# Side-chain replacements in a minibinder for cobalt-precorrin 5A hydrolase

The target was cobalt-precorrin 5A hydrolase from *Nocardia mexicana*.

Target sequence: MEGGQGEGWGVVSGAGEEFVVGVGLRPSTGAAEIVAAVREVVGDNVVRCLATVERRAGAVGLIDAATELGVPIVSFGAAELAGVEVPNPDARTAAAVGAPSVAEAAALLAAGGDLVVPKRVRSGVTVAVARCPR

Starting binder sequence: SSERRRLIWEYMRRMYRRLGSRLFYYYAYKELIELKKNADSPEGRELYEDFRDAFAEFNAELARQNPANDAADADNADDADDDDRRRRR

The predicted pose of the binder on its target:
Amino acid sequence: MEGGQGEGWGVVSGAGEEFVVGVGLRPSTGAAEIVAAVREVVGDNVVRCLATVERRAGAVGLIDAATELGVPIVSFGAAELAGVEVPNPDARTAAAVGAPSVAEAAALLAAGGDLVVPKRVRSGVTVAVARCPR
Amino acid sequence: SSERRRLIWEYMRRMYRRLGSRLFYYYAYKELIELKKNADSPEGRELYEDFRDAFAEFNAELARQNPANDAADADNADDADDDDRRRRR
Repeated sequence: MEGGQGEGWGVVSGAGEEFVVGVGLRPSTGAAEIVAAVREVVGDNVVRCLATVERRAGAVGLIDAATELGVPIVSFGAAELAGVEVPNPDARTAAAVGAPSVAEAAALLAAGGDLVVPKRVRSGVTVAVARCPR
Repeated sequence: SSERRRLIWEYMRRMYRRLGSRLFYYYAYKELIELKKNADSPEGRELYEDFRDAFAEFNAELARQNPANDAADADNADDADDDDRRRRR
């Protein structure tokens, strides 16, 4: 009955509430870095999937990370990501990928709800968390 | 086994063409995860490893087909957005 969870990154999740973690990474990023970044921002909450840009969906580190986390990957083309308004756009990312932020945009597209953790960078991995609507 | 990896690779190629990238990755990852759950037995572990290895090889081939995209990404840092610079927290 005591609400108090969620102070670090969002509200206390209810039964059946799911989240998507959007990830931005390099082709060479290792699984350990990805897993650590995801677990830090998601805590004990249920992750429906990770989301990223299409060209990163097959990265070896991501294959191993998704397997360890037990969640599938949803990928989006750069053009789809470019159409998403994000709170923390990056001109360098837009120039390189054609989208303002891979982590935030992919999380928002895959989840369909609100961004509850804005992007954070850990060991070269960018993560953001969005809530799935009911 | 090498034979099974080849069959899985051909299956992945057909899936990719039929479903497109988004659905292909979604289902390929779900299958990989399910196979890992069943990798307690030697047979299950061997199947998981064959699938994982075929998946990695399939993706390496796709990357070779698009070397310019990989080079551009490597030049622009870690896919991190620019909030590193701004966000000194």

All structures and effects of sequence changes were predicted by computation, not measured.

## Binder helix 2 and the C-terminal region

I33Q + D79I made predicted binding far weaker than that of the starting design, which remained the incumbent. Binder I33, in helix 2, had rested on the target loop of G70, V71 and P72, while binder D79, in helix 4, had only grazed target T126. The variant could not be placed reliably on the target. A polar glutamine may have suited that nonpolar loop poorly, but its effect could not be separated from that of D79I.

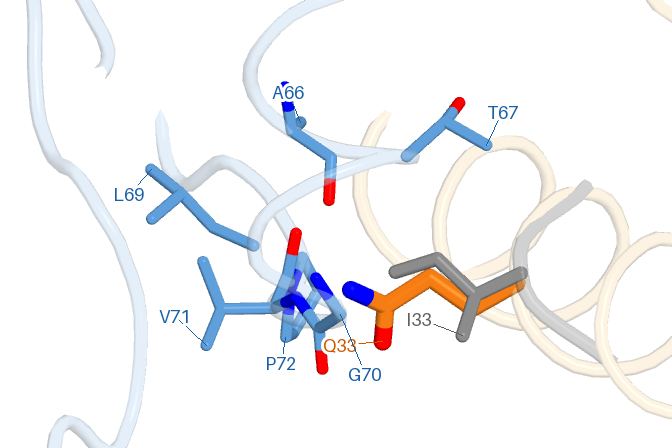
I33Q overlaid on the earlier pose near target G70, V71 and P72, with the old side chain gray, the new one orange and target residues blue. Here and below, any dashes link polar atoms that lie close in one sampled model; the text follows the consensus of the predictions, so the two can differ.

On a quick pass, R85E seemed neutral for predicted binding and was not kept. Neither arginine nor glutamate at this site in binder helix 5 held a lasting contact with the target, which probably explained why reversing the charge mattered so little. The pose shifted and binder R22 came away from target V74, at no evident cost.

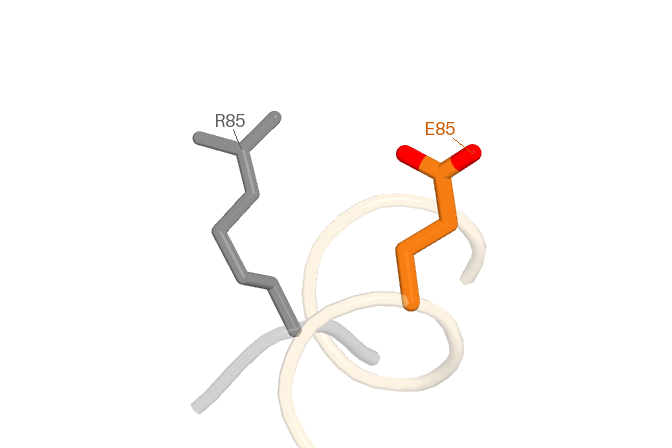
R85E, with the old binder overlaid on the new pose and no target residue near enough to draw.

Following I33L, the modelled complex showed greatly impaired binding, and the incumbent stood. Leucine still covered target G70, V71 and P72, and also reached T67. Farther along helix 2, however, binder S21 lost its hydrogen bond to target E54, and binder R22 lost its bond to the backbone of target S75. Moving the side-chain branch outward by one carbon may have nudged the helix enough to disturb these distant polar contacts.

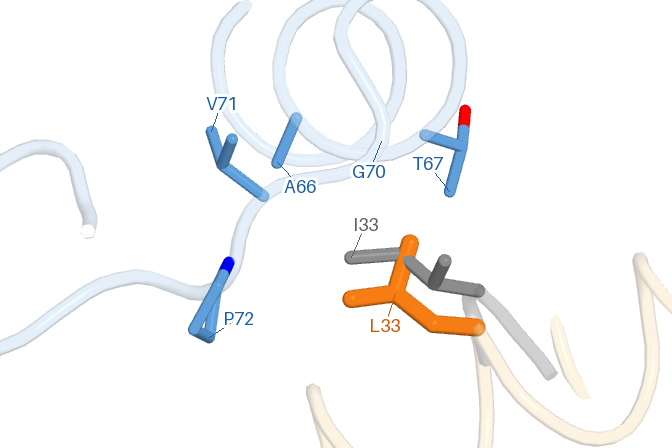
I33L beside target T67, G70, V71 and P72.

K30M + D81L on the target was a predicted impairment, and the pair was dropped. In binder helix 2, methionine lay against target P72 as lysine had. Binder D81, in a loop, had brushed target K119, whereas leucine found no regular partner, and the pose moved. Losing a weak charge attraction could have contributed, though the contacts did not single out either replacement.

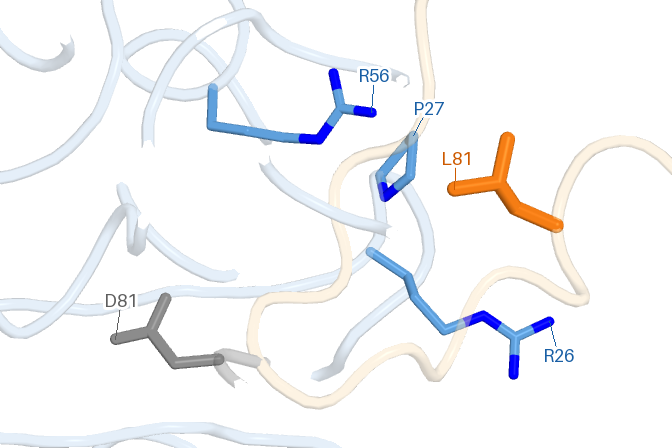
D81L with target R26, P27 and R56, the old binder overlaid on the new pose.

D83A made predicted binding essentially no different and was not carried forward. The aspartate in binder helix 5 had no stable target contact, and alanine only skimmed target D90 and T93. Binder N76 also settled against target R26, but these peripheral additions were apparently too small to matter.

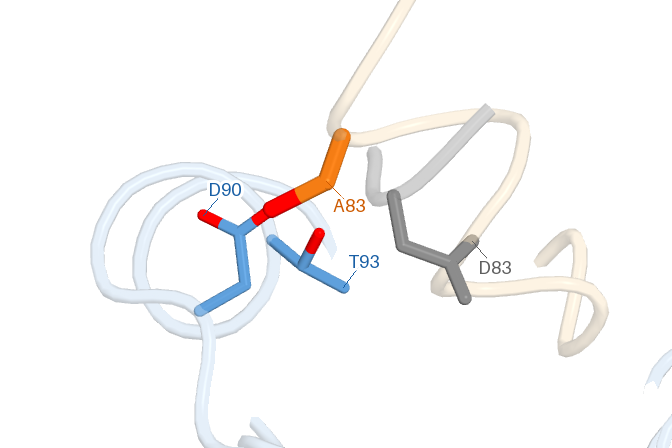
D83A near target D90 and T93, with the old binder superimposed on the new pose.

A quick look at D83E suggested no change in predicted binding either, so the starting design stayed. Glutamate kept the negative charge and lengthened the side chain, yet still engaged nothing consistently. Together with the alanine variant, this implied that binder position 83 contributed little.

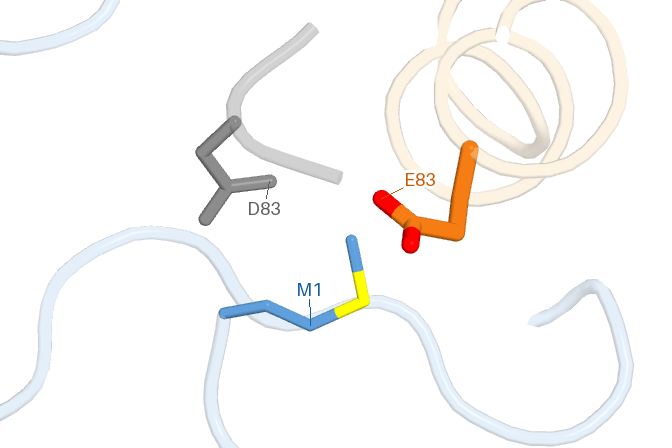
D83E and target M1, with the old binder superimposed on the new pose.

Following L32E + D78T, computed binding was severely impaired, and the variant was discarded. Binder L32 in helix 2 had lain at the fringe of target I63 and T67, and binder D78 in helix 4 had just reached target G24. No dependable pose emerged for the variant. A carboxylate beside the nonpolar target I63 might have been costly, but such light original contacts did not account for the size of the loss.

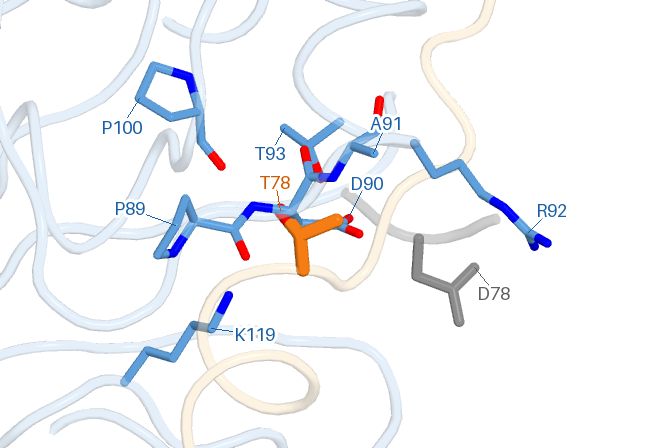
D78T overlaid on the earlier pose, with target D90, R92, T93 and K119 among the residues drawn.

## Around target P72 and the adjoining strand

Y29S on the target was a predicted improvement and became the incumbent. The tyrosine in binder helix 2 had stretched across target I63, A66, P72 and I73, hydrogen bonding to the backbones of A57 and I63. Serine kept contact with target P72 and I73 and formed a hydrogen bond to the I73 backbone. The pose shifted, with binder R22 leaving target V74 and binder I33 leaving target P72.

An exposed strand backbone offers polar groups that a short hydroxyl side chain can meet at close range. Serine may therefore have let the helix sit more comfortably along the strand, even though it touched less of the target.

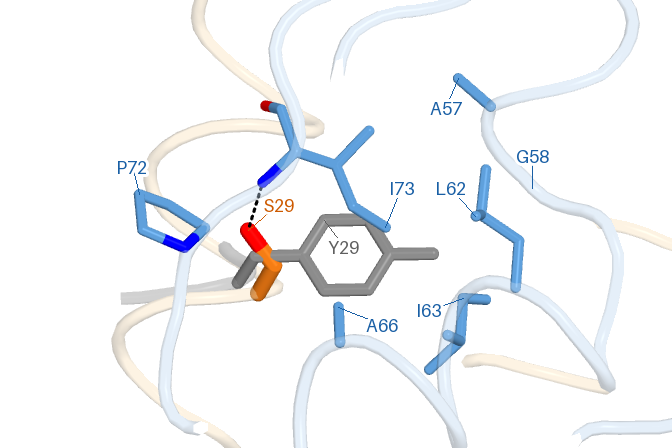
Y29S among target A57, I63, A66, P72 and I73.

R22S + D82W made predicted binding weaker than that of the new incumbent and was rejected. Binder R22 had hydrogen bonded to the backbone of target S75, leaned on F76 and formed a salt bridge with E80. Serine scarcely reached target S75. The tryptophan, at a previously unengaged binder loop position, met target V121, while binder A77 lost contact with target L25. Removal of the arginine looked the likelier cause, though this pair alone could not establish it.

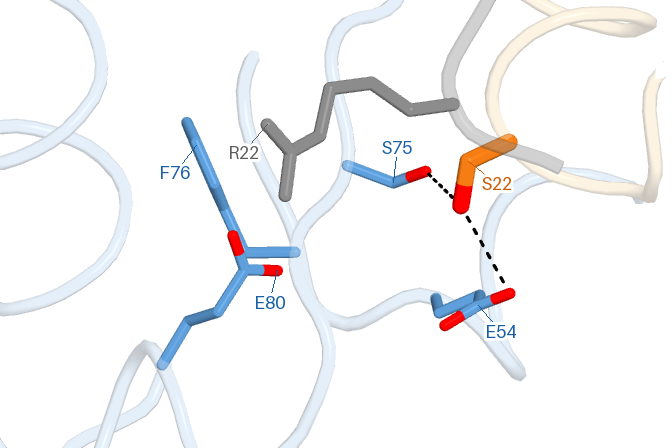
R22S beside target E54, S75, F76 and E80.

At a first pass, K30M + A63L seemed to help predicted binding, and both replacements joined Y29S in the incumbent. Binder M30 retained the lysine's contact with target P72. In binder helix 3, A63 had made no persistent contact, whereas leucine just reached target R55. The pose changed, and binder A77 parted from target L25.

Methionine offers a flexible, uncharged surface to a proline ring, and leucine can lie along the hydrocarbon stem of an arginine. Still, neither replacement could be credited alone. K30M had also appeared in an unfavorable variant, with a different partner and before Y29S.

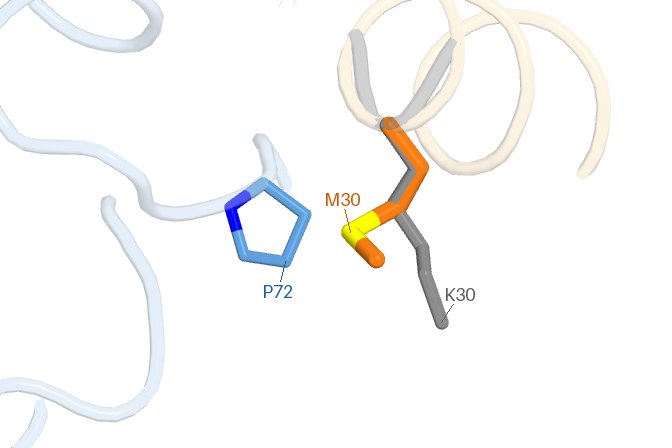
K30M next to target P72.

## Binder helix 4 and the flanks of helix 2

Following N69A + D84A, the complex showed about the same predicted binding, and the incumbent was retained. Binder N69 in helix 4 had rested against target R55, which alanine hardly reached. Binder position 84, in helix 5, was unengaged before and after. A new salt bridge between binder D78 and target K119 may have offset the small loss, or neither contact may have counted for much.

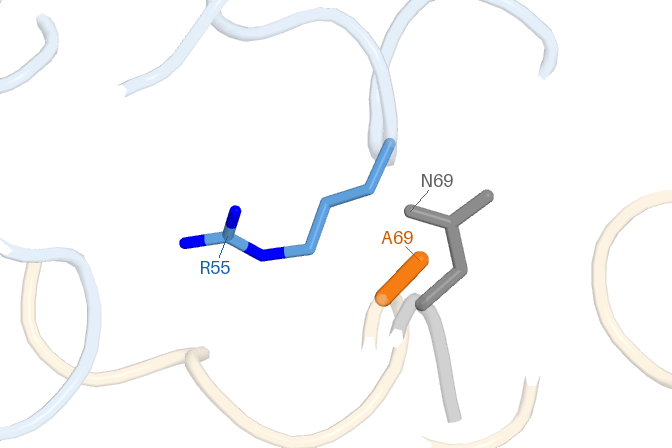
N69A next to target R55.

D73G on the target was computed to be a probable wash and was not adopted. Glycine removed the salt bridge from binder helix 4 to target R56 and supplied nothing in its place. Salt bridges exposed to water often give little net stabilization, which could explain why this one was dispensable.

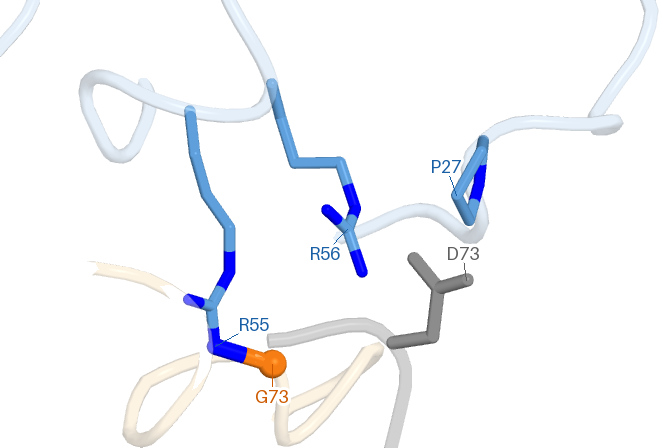
D73G with target P27, R55 and R56.

R22A made modelled binding weaker, so arginine stayed. Alanine kept only a glancing contact with target S75, giving up the backbone hydrogen bond there, the packing against target F76 and the salt bridge to target E80. The pose also moved. This variant isolated binder position 22 and agreed with the earlier serine result: the site appeared to need a long side chain with a positive, hydrogen-donating tip.

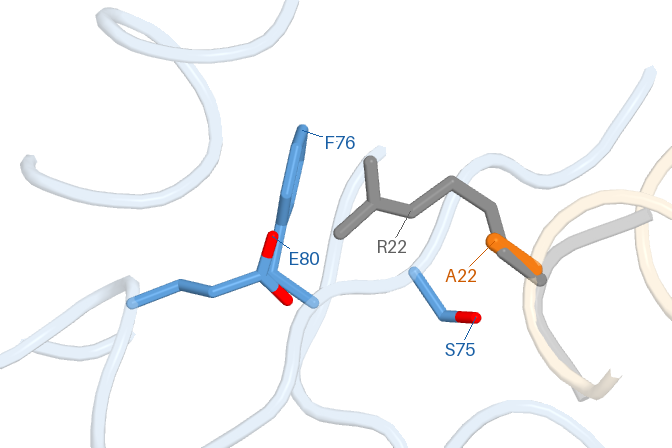
R22A facing target S75, F76 and E80.

On a quick pass, I33V + N76A seemed binding-neutral in the prediction and was set aside. Binder I33 had covered target G70 and V71, and valine reached only G70. Binder N76 had skirted target L25, R26 and R56, while alanine sat against target V102.

Valine shares isoleucine's branch next to the backbone, which leucine and glutamine lack, so that shape may have been what binder position 33 required. The comparison was imperfect, since the incumbent had changed and N76A could have masked a loss.

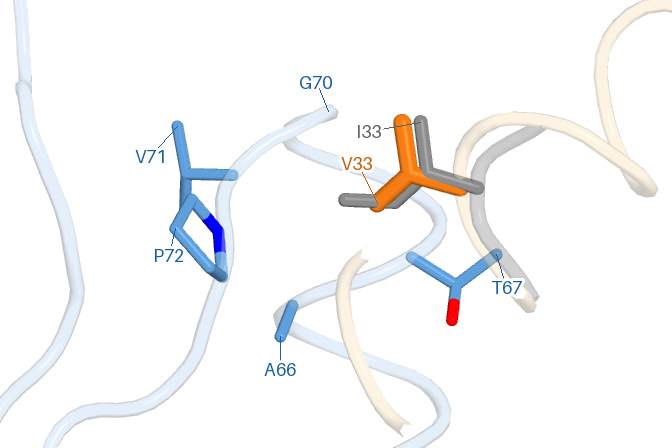
I33V near target T67, G70, V71 and P72.

Following N76R, predicted binding was effectively unchanged, and the incumbent held. Like the asparagine, the arginine in binder helix 4 made only faint contact with target L25, R26 and R56, now with P27 as well. It probably stayed too loosely engaged for the nearby positive charges to penalize it.

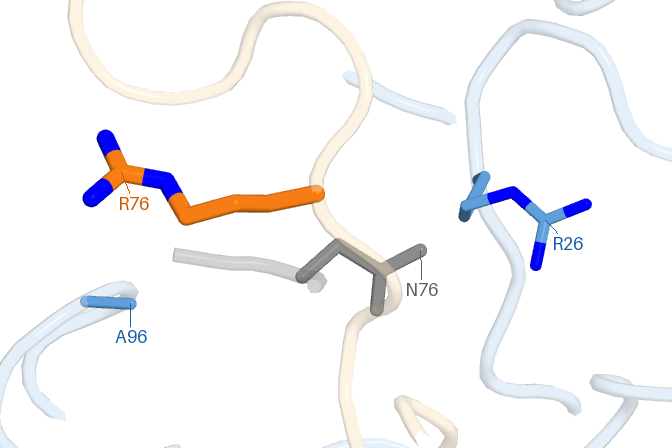
N76R with target R26 and A96, the old binder overlaid on the new pose.

## Binder helix 3 and the C-terminal region

N59H on the target was a predicted improvement and was added to the incumbent. In binder helix 3, asparagine had touched target G58 and hydrogen bonded to its backbone. Histidine preserved those interactions and extended both packing and backbone hydrogen bonding to target R55. Elsewhere, binder D79 gained contact with target V102 and a hydrogen bond to the backbone of A103, while binder S21 stopped packing against target E54.

Here a target helix gave way to a loop, where glycine left the backbone accessible. A flat ring with polar nitrogens plausibly suited this spot by covering more surface while still hydrogen bonding.

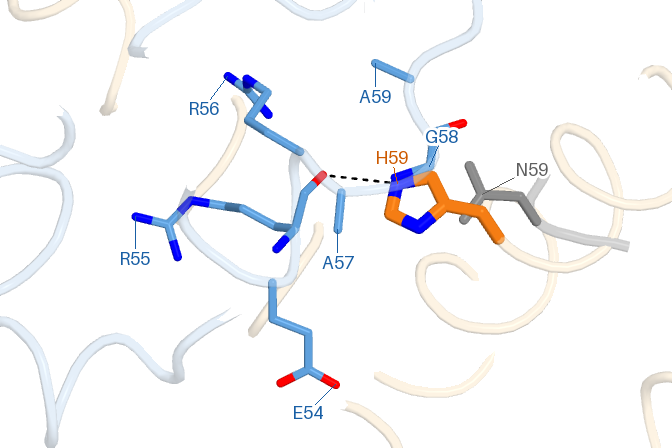
N59H beside the target segment from E54 to A59, including R55 and G58.

L63F + D79Q made computed binding no different overall, and neither was kept. Binder L63 by now lay against target R55, and phenylalanine added target E54. Binder D79 had nestled against target S101, V102 and T126, accepting hydrogen bonds from the V102 and A103 backbones and bonding to T126 through its own backbone. Glutamine held none of these contacts.

Binder S21 meanwhile regained its packing against target E54, and binder Y25 met target S75. Gains around helices 2 and 3 may have balanced the loss in helix 4, or the aspartate's network may have been worth less than it looked.

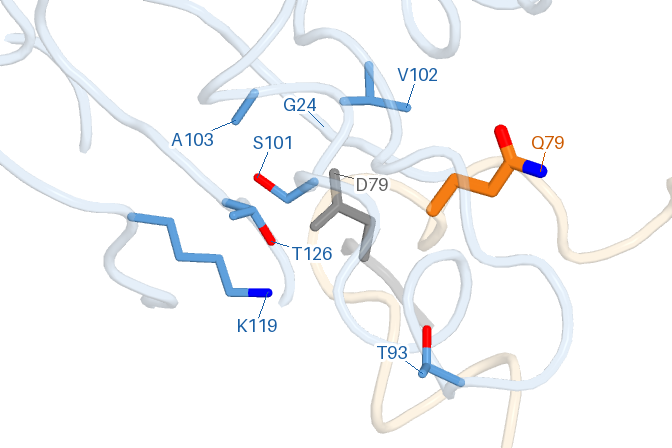
D79Q among target S101, V102, A103 and T126.

A quick check of R89L showed no real effect on predicted binding, and it was left out. The binder's terminal residue had no settled target partner as either arginine or leucine, so the added hydrophobic surface presumably had nothing to cover. Binder D79 lost its hydrogen bond to the backbone of target V102 without an apparent penalty.

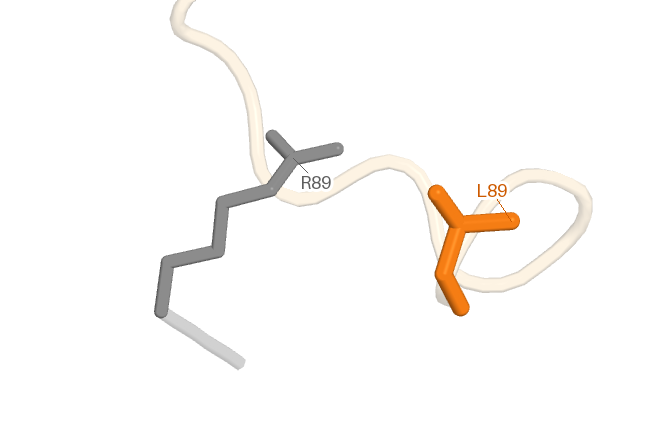
R89L, with the old binder superimposed on the new pose and no target residue within drawing range.

Following F55M + H59L, the modelled complex showed sharply impaired binding, and the incumbent was kept. In binder helix 3, methionine contacted target I63 as phenylalanine had. Leucine lay against target A57 and G58, but its side chain could not replace histidine's hydrogen bonds to the target R55 and G58 backbones. Binder D79 also lost its hold on target V102 and A103.

New contact between binder Y25 and target S75, and a hydrogen bond from binder Y48 to target D64, did not compensate. The loss of polar groups at binder position 59 was a reasonable explanation, consistent with both asparagine and histidine, although F55M may have shared the blame.

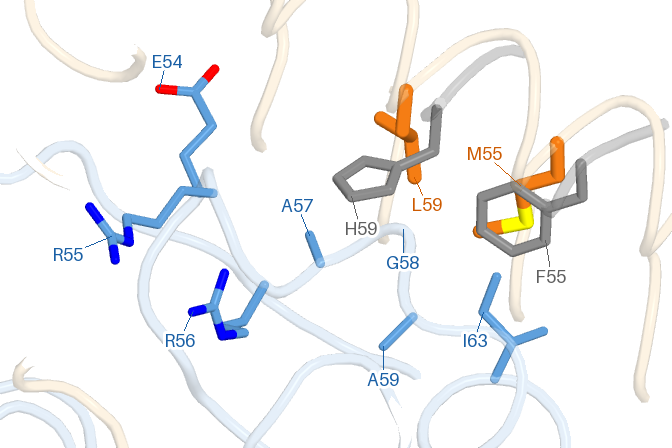
F55M + H59L with target R55, A57, G58 and I63.

## The whole interface

The best design carried Y29S + K30M + N59H + A63L, and its predicted binding was far better than that of the start, with a confidently modelled interface.

Final binder sequence: SSERRRLIWEYMRRMYRRLGSRLFYYYASMELIELKKNADSPEGRELYEDFRDAFAEFHAELLRQNPANDAADADNADDADDDDRRRRR

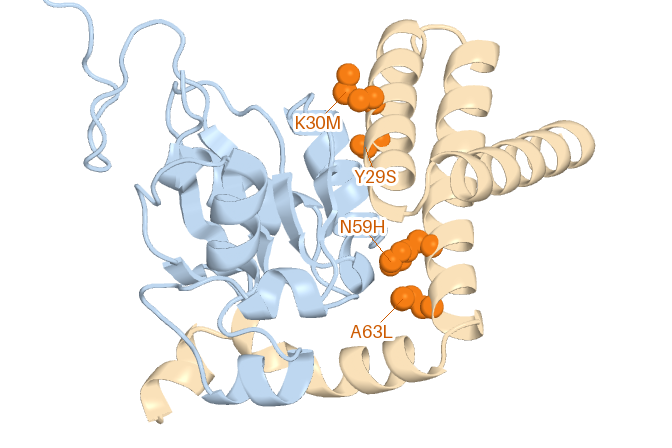
The whole final complex, with the target pale blue, the binder pale orange and side chains that differ from the start as orange spheres.

The predictions favored a binder that laid helix 2 along the target loop and strand from G70 to F76. They preferred arginine at binder position 22, reaching target S75, F76 and E80, and a small serine at position 29, bonding to the backbone of target I73. A β-branched hydrophobic residue suited binder position 33, beside target G70. Binder S21, Y25, Y26 and K36 completed this face but were never varied.

On helix 3, the predictions favored histidine at binder position 59, hydrogen bonding to the backbones of target R55 and G58. Binder Y48, R52 and F55 met target T67, D64 and I63, respectively, though their individual worth was not isolated. Binder L63 against target R55 and binder M30 against target P72 were favored only as a pair. Helix 4 added contacts through binder D73, D79 and A80, but none was shown to be essential, and replacements in helix 5 and at the terminus offered no predicted gain.

The predictions argued against shortening binder R22 and, at least in the starting design, against leucine at position 33. Less certainly, because the evidence came from paired replacements, they also disfavored glutamate at binder position 32, glutamine at 33, and a side chain at 59 that could not hydrogen bond to the target's backbone.